The binder covers a patch of a bacterial glutathione peroxidase made up of several loops and parts of two helices, where exposed backbone lies among aromatic, polar and basic side chains. All structures and changes in binding described here are computed, and none is measured experimentally.

Target sequence: MMHRRAFLSLAALAAASPTLASGSDAARGVYRFTLDGLDGNPLALDRFSGKVLLVVNTASKCAYTPQYEGLEALWRRYSARGLVLIGVPSNDFGQQEPGNSQQIKEFCTQTYQVSFPMAARTIVRGAKADPLYKAFEQALGDDGVPGWNFHKVLVGRDGRPVAGFASRIRPQDNRITLAIEAALAKA

Starting design, an 88-residue minibinder: DIEEEKQKIFDKYIEELEKELKEFAKDIKDPEARDELEKEIDELIVEFKKNYEKWKKRGLFKSPEEFDKWQRMMKEELLRELKREYKR

In silico complex, binder last:
Amino acid sequence: MMHRRAFLSLAALAAASPTLASGSDAARGVYRFTLDGLDGNPLALDRFSGKVLLVVNTASKCAYTPQYEGLEALWRRYSARGLVLIGVPSNDFGQQEPGNSQQIKEFCTQTYQVSFPMAARTIVRGAKADPLYKAFEQALGDDGVPGWNFHKVLVGRDGRPVAGFASRIRPQDNRITLAIEAALAKA
Amino acid sequence: DIEEEKQKIFDKYIEELEKELKEFAKDIKDPEARDELEKEIDELIVEFKKNYEKWKKRGLFKSPEEFDKWQRMMKEELLRELKREYKR
């Protein structure tokens, strides 16, 4: 007679495995992705499931770098209501983010007091773009593809990209804040 | 002195930038879009002056030549971005 413990162990593992079919990855939207974090740890987006995301490709030596101040203000204004702001440093436009992760982190925190999550330097455009940015392009077309530094992509609570905002549009602009409010209002 | 020279470069740059951006805005045919862009330009100029004070305190650029090069590249990038956006 088989011991009950050994048999149940094997059967329990086998029964749990069939539910791991990956047919729900599309239902998770962008939360399925993981970026490299600026602090050296993975930045897994699934920890933000159900949150509205504002994803912004950034640079330290860009005309729009002062927008960090407005981005931090958005983060502080909306975080308690379910916004997560994610900065994504990139060297894709004019080589304006040449520093290593430590230099980028020091710049953001010391000059602009950035406290929102930041990825490590990432490719955001072209054939080698991070899968997250390919998903933005697939969902929004050209509006999901950064044309320059400080392009913003808004993602709804269901993990689906809903809007892109050109680099010159400031974080405090009503086009962005009204879109954030609308996304946050959805359950 | 290095900081005084950078201030002169910034003052010239900001004056030239404002002029060129406003000249671009005059070519915008939609009056509401034109007025909105002109307001955004004014706000941008204020923001650059404020941000320059932050960079000055940090000593971010060591040489007037490095600063001048960066300012000129930044102006070209802003104009290119605006032209791309207002094509449509």

Mutations always refer to the binder. Each mutant is built on and compared with the incumbent, the best design so far. The first incumbent is the starting design, which the model cannot place reliably on the target.

The first mutant, p.Glu47Lys + p.Arg58Thr, alters two helix 2 residues with no assignable contacts. It ranks worse and is dropped. Its placement is also uncertain, so contacts offer no explanation.

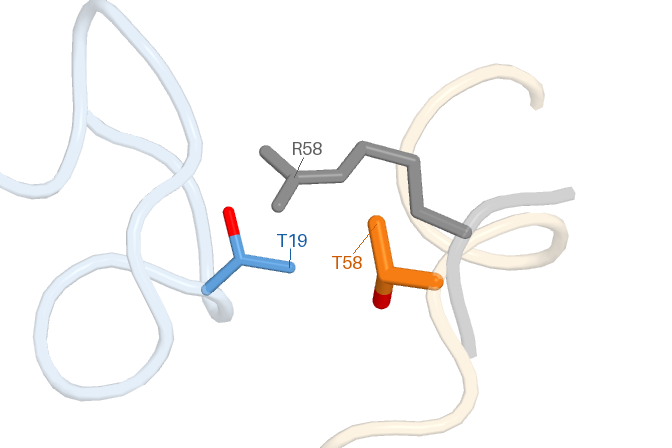
The p.Arg58Thr site near target Thr19, with the old binder laid onto the new pose; in close-ups the old side chain is gray, the new one orange and target residues blue. These views use one predicted model apiece and draw its polar contacts as dashes; the text follows the consensus of the predictions, so the two can differ.

In helix 3, p.Glu77His + p.Glu85Trp replaces two acidic residues, likewise without known partners. This mutant is inferior by the score, again with no dependable pose to interpret, and the starting design stays.

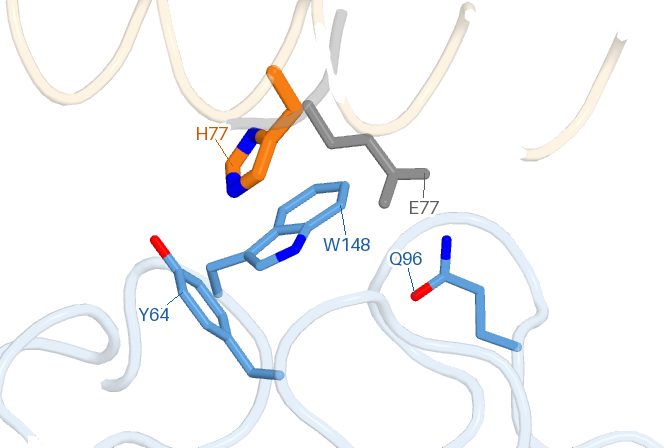
The p.Glu77His site with target Tyr64, Gln96 and Trp148.

Next, p.Glu43Ile + p.Trp70Ile puts isoleucine into helices 2 and 3, where neither old residue has an established contact. The mutant ranks better and becomes the incumbent. A defined pose emerges, with Ile43 against target Arg170 and Ile70 against target Gly94 and Gln96. A compact side chain may fit this loop more easily than tryptophan, although either mutation could be responsible.

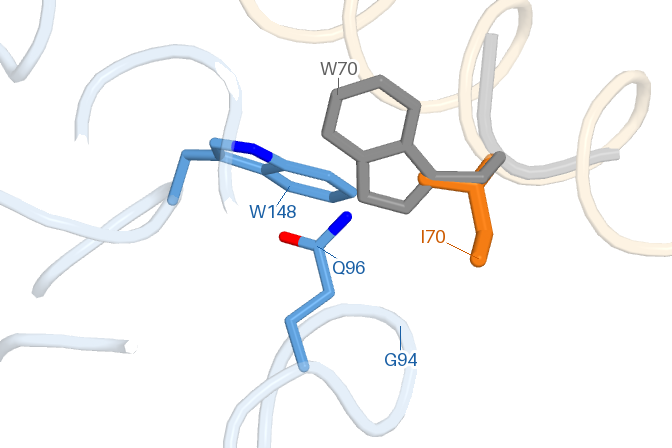
The p.Trp70Ile site with target Gly94, Gln96 and Trp148, the old binder laid onto the new pose.

The mutant p.Phe48Tyr + p.Glu77Lys changes a helix 2 ring resting on target Ala63 and Tyr64, and a glutamate lying against target Gly147 and Trp148. By the model, it is far less likely to bind, and it is discarded. No reliable pose survives. The added hydroxyl may crowd the interface, or lysine may suit an already basic surface poorly.

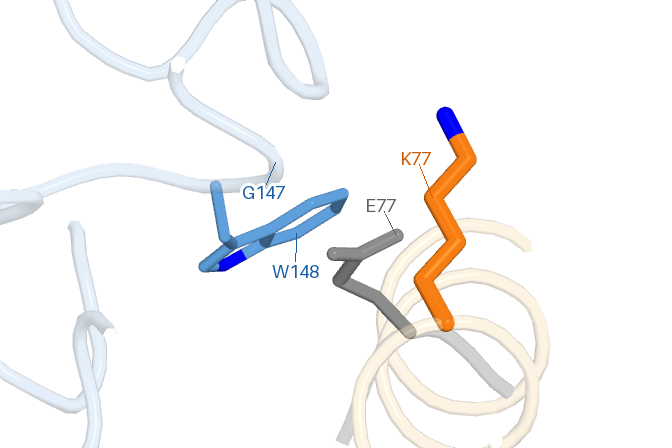
The p.Glu77Lys site with target Gly147 and Trp148, the mutant laid onto the earlier pose.

In p.Asn51Val + p.Met74Val, the outgoing helix 2 asparagine hydrogen-bonds to the backbone of target Cys62 and touches Ala63 and Pro66, while the helix 3 methionine contacts target Ala63, Tyr64 and Trp148. The pair is predicted to destabilize the complex greatly and is not kept. The binder again lacks a settled position. Valine is short, branched, nonpolar and a modest helix former, any of which might matter here.

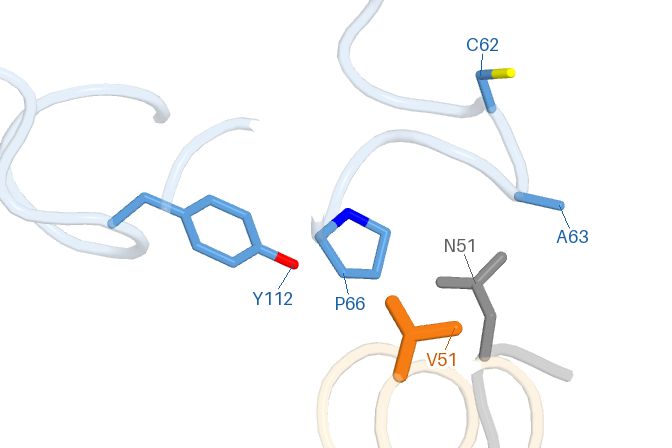
The p.Asn51Val site with target Cys62, Ala63, Pro66 and Tyr112.

With p.Met73Gln + p.Glu77Gln, two helix 3 residues change, both touching target Trp148 and the second also Gly147. The mutant is superior by the score and takes over as incumbent. Both glutamines stay against Trp148, while Gln73 hydrogen-bonds to target Gln96 and Gln77 to target Tyr64. Neutral amides plausibly help by combining packing with polar pairing. The pose also shifts, giving binder Lys54 a salt bridge to target Glu69 and drawing binder Phe48 and Asn51 off target Ala63.

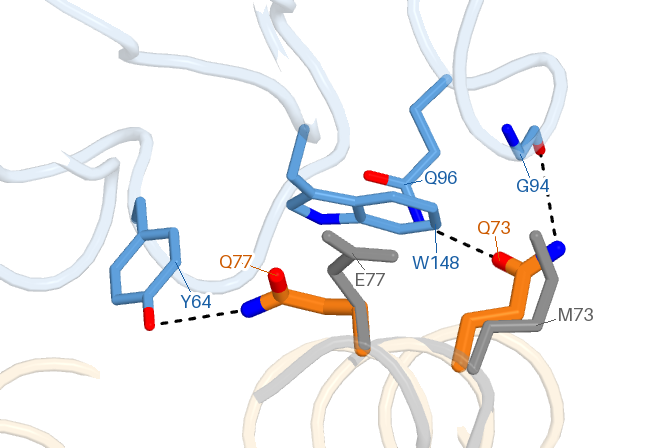
The p.Met73Gln + p.Glu77Gln sites with target Tyr64, Gly94, Gln96 and Trp148, the old binder laid onto the new pose.

The pair p.Arg58Glu + p.Glu66Asp alters an arginine that forms a salt bridge with target Glu69 and bonds to the Thr111 backbone, and a helix 3 glutamate paired with target Lys61. It ranks about the same, leaving the incumbent in place. Neither new residue holds a consistent contact. The binder shifts, however, and its Phe48 and Asn51 return to target Ala63, with Asn51 bonding to the Cys62 backbone, which may offset the losses.

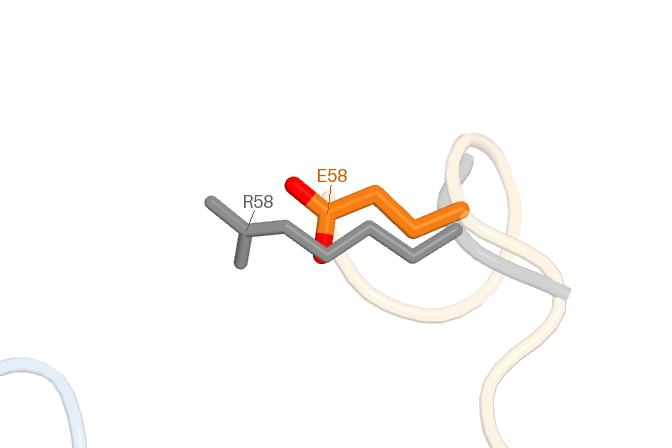
The p.Arg58Glu site, the old binder laid onto the new pose, with no target residue near enough to draw.

Within helix 3, p.Met74Asn + p.Glu81Asp shortens two side chains. Met74 lies on target Ala63 and Tyr64, and Glu81 engages target Ala166, the Ser167 backbone and, through a salt bridge, Arg168. This mutant ranks far better and is carried forward. Asn74 hydrogen-bonds to the backbone of target Lys61 and Ala63 and to Gln96, while Asp81 bonds to target Tyr64 and stays against Arg168. In the shifted pose, binder Glu40 pairs with target Arg170 instead of Arg175. Asparagine can satisfy exposed backbone groups as methionine and valine cannot, a likely contribution, though inseparable from that of Asp81.

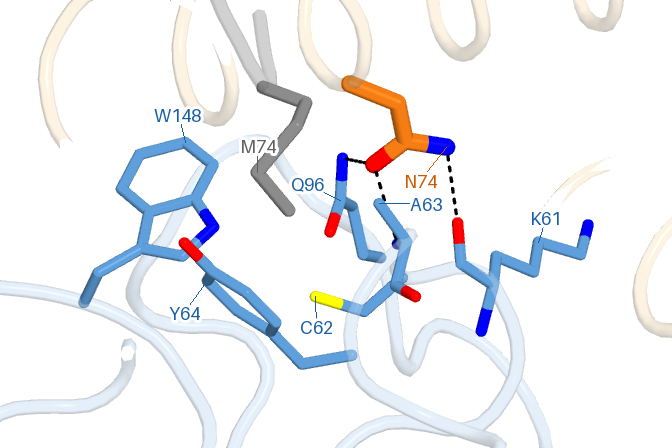
The p.Met74Asn site with target Lys61, Cys62, Ala63, Tyr64, Gln96 and Trp148.

The mutant p.Leu60Met + p.Glu66Asn involves a loop leucine nestled against target Ser60, Lys61 and Phe107, and the glutamate paired with Lys61. It is far inferior by the score, so the incumbent stands. Met60 only grazes Ser60 and Lys61, Asn66 has no lasting partner, and binder Trp55 loses its hold on target Ser60 and Phe107. This edge of the interface appears to loosen as a whole.

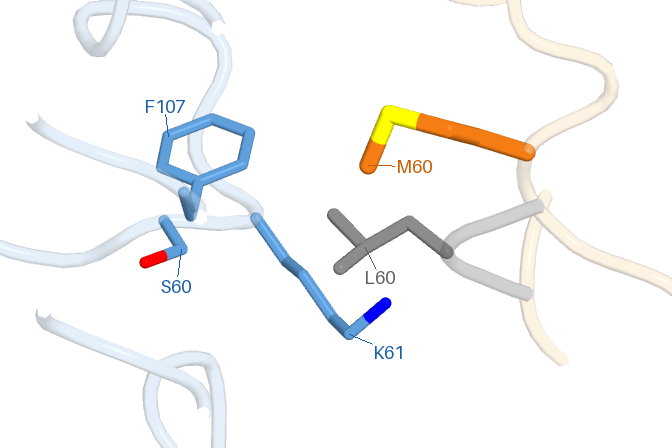
The p.Leu60Met site with target Ser60, Lys61 and Phe107.

The same leucine and glutamate, with the same partners, change in p.Leu60Gly + p.Glu66Trp. The result ranks worse and is set aside. Gly60 makes no persistent contact, and Trp66 bonds to the backbone of target Gly94 as the binder moves and its Lys54 leaves target Thr111 and Tyr112. The new bond probably cannot repay the lost leucine packing and salt bridge.

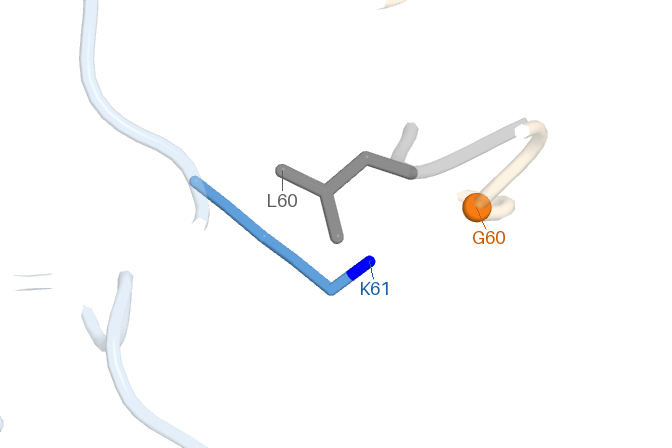
The p.Leu60Gly site with target Lys61, the old binder laid onto the new pose.

In p.Glu47Ser + p.Leu78Phe, the glutamate being replaced forms a salt bridge with target Arg170, and the helix 3 leucine sits on target Ala63 and Tyr64. The model finds this mutant less likely to bind, and it is not retained. Ser47 merely brushes target Pro66, and Phe78 keeps only Tyr64. Lost charge pairing or a poorer fit of the ring may outweigh a new bridge from binder Glu85 to target Arg175.

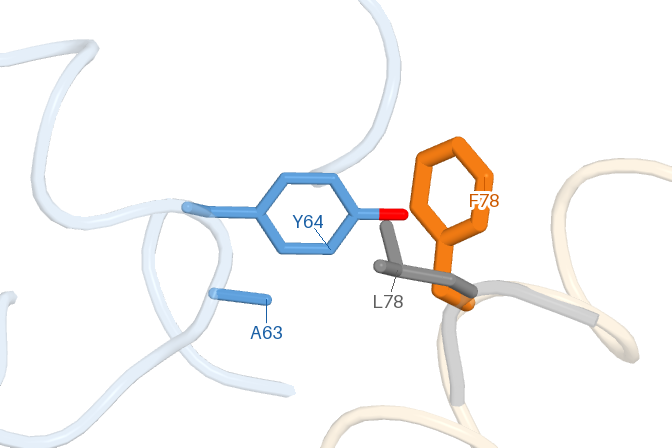
The p.Leu78Phe site with target Ala63 and Tyr64.

The mutations p.Phe48Gln + p.Glu85Ala replace a ring touching target Ala63 and a glutamate bridged to target Arg168. Together they are predicted to stabilize the complex, and the mutant becomes the incumbent. Gln48 retains the Ala63 contact and adds a hydrogen bond to its backbone, while Ala85 rests against Arg168. The new bond may contribute, as may alanine's preference for helices, and the salt bridge seems dispensable in this combination.

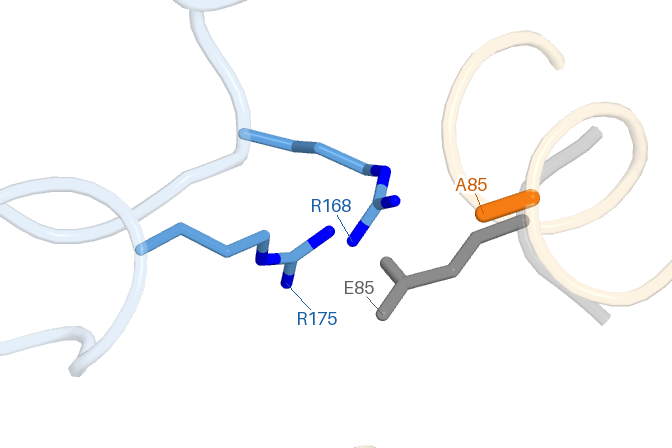
The p.Glu85Ala site with target Arg168 and Arg175.

In helix 2, p.Ile43His + p.Gln48Glu changes an isoleucine now only skimming target Arg170 and the glutamine bonded to target Ala63. The mutant ranks far worse and is abandoned. Its pose cannot be assigned with confidence. Glutamate lacks the amide hydrogen-bond donor and might bury a charge beside the backbone, though the histidine may also be at fault.

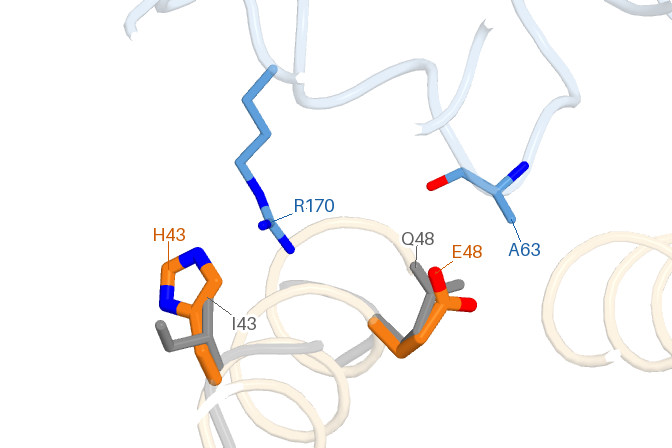
The p.Gln48Glu + p.Ile43His sites with target Ala63 and Arg170, the mutant laid onto the earlier pose.

The pair p.Asn51Ser + p.Arg58Tyr exchanges an asparagine that touches target Pro66 and bonds to the Cys62 backbone, and an arginine bonded to target Gln110. The two designs are comparable by the score, and the incumbent remains. Ser51 keeps only Pro66, while Tyr58 spreads across target Glu106, Phe107 and Gln110. Broader packing may compensate for the missing hydrogen bonds.

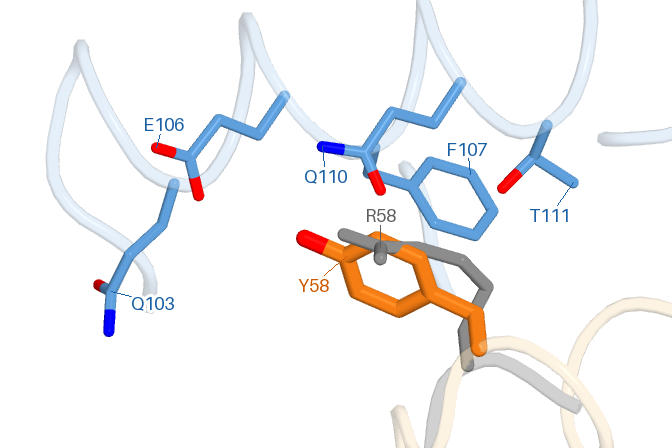
The p.Arg58Tyr site with target Gln103, Glu106, Phe107, Gln110 and Thr111.

With p.Trp55Met + p.Glu66Tyr, the residues replaced are a helix 2 tryptophan that bonds to the backbone of target Ser60 and covers Lys61, Cys62 and Phe107, and the glutamate paired with Lys61. The mutant is less likely to bind, by the model, and is dropped. Met55 reaches only Phe107, and Tyr66 lies along Lys61 and bonds to the backbone of target Gln95. Binder Asn51 loses its bond to target Cys62, and binder Leu60 leaves target Ser60 and Lys61. The indole probably supplies both breadth and a donor that methionine lacks, though its loss is not tested alone.

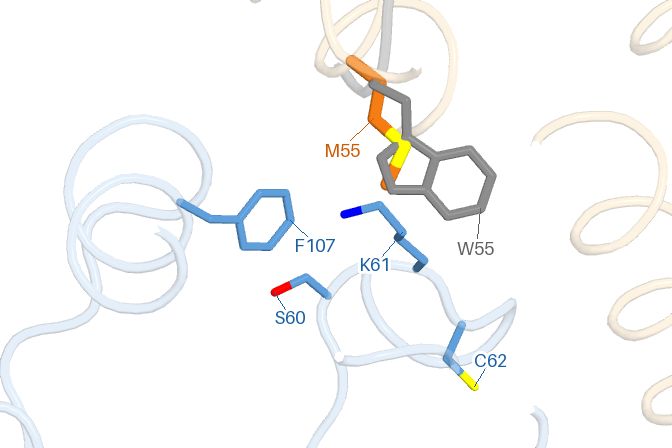
The p.Trp55Met site with target Ser60, Lys61, Cys62 and Phe107.

The best design overall carries p.Glu43Ile + p.Phe48Gln + p.Trp70Ile + p.Met73Gln + p.Met74Asn + p.Glu77Gln + p.Glu81Asp + p.Glu85Ala. It ranks far better than the start and has a confidently predicted interface.

Final design: DIEEEKQKIFDKYIEELEKELKEFAKDIKDPEARDELEKEIDILIVEQKKNYEKWKKRGLFKSPEEFDKIQRQNKEQLLRDLKRAYKR

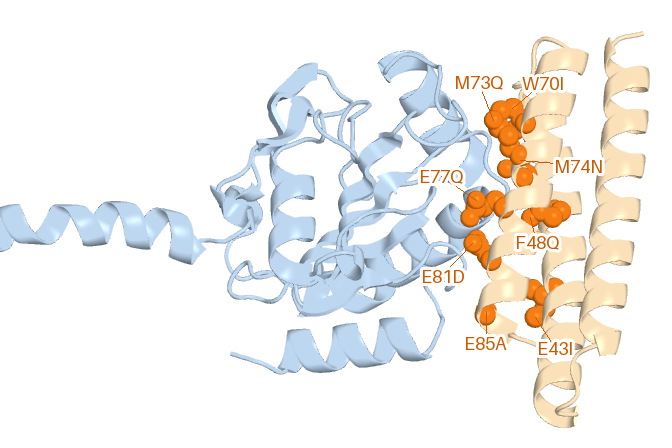
The final complex, with the target pale blue, the binder pale orange and side chains that differ from the start as orange spheres.

The predictions favor a binder that hydrogen-bonds to the exposed target backbone from Ser60 to Ala63, here through the amides of Gln48, Asn51 and Asn74 and the indole of Trp55. Around this center, they favor leucine at binder position 60 against target Phe107, isoleucine at 70 near target Gln96, and leucine at 78 on target Ala63 and Tyr64. Glutamines at 73 and 77 suit target Gln96 and Trp148, respectively, and aspartate at 81 suits target Tyr64. Binder Glu40 and Glu47 complement target Arg170, and Glu66 complements target Lys61, although the bridge to Lys61 is lost once without a net penalty. Position 58 tolerates varied chemistry, 51 accepts serine alongside Tyr58, and alanine suffices at 85.

Because every mutation is tested in a pair, the cautions are provisional. The predictions disfavor mutants with tyrosine or glutamate at 48, valine at 51 and 74, or lysine or histidine at 77, as well as those that give up Glu47, Trp55, Leu60 or Leu78.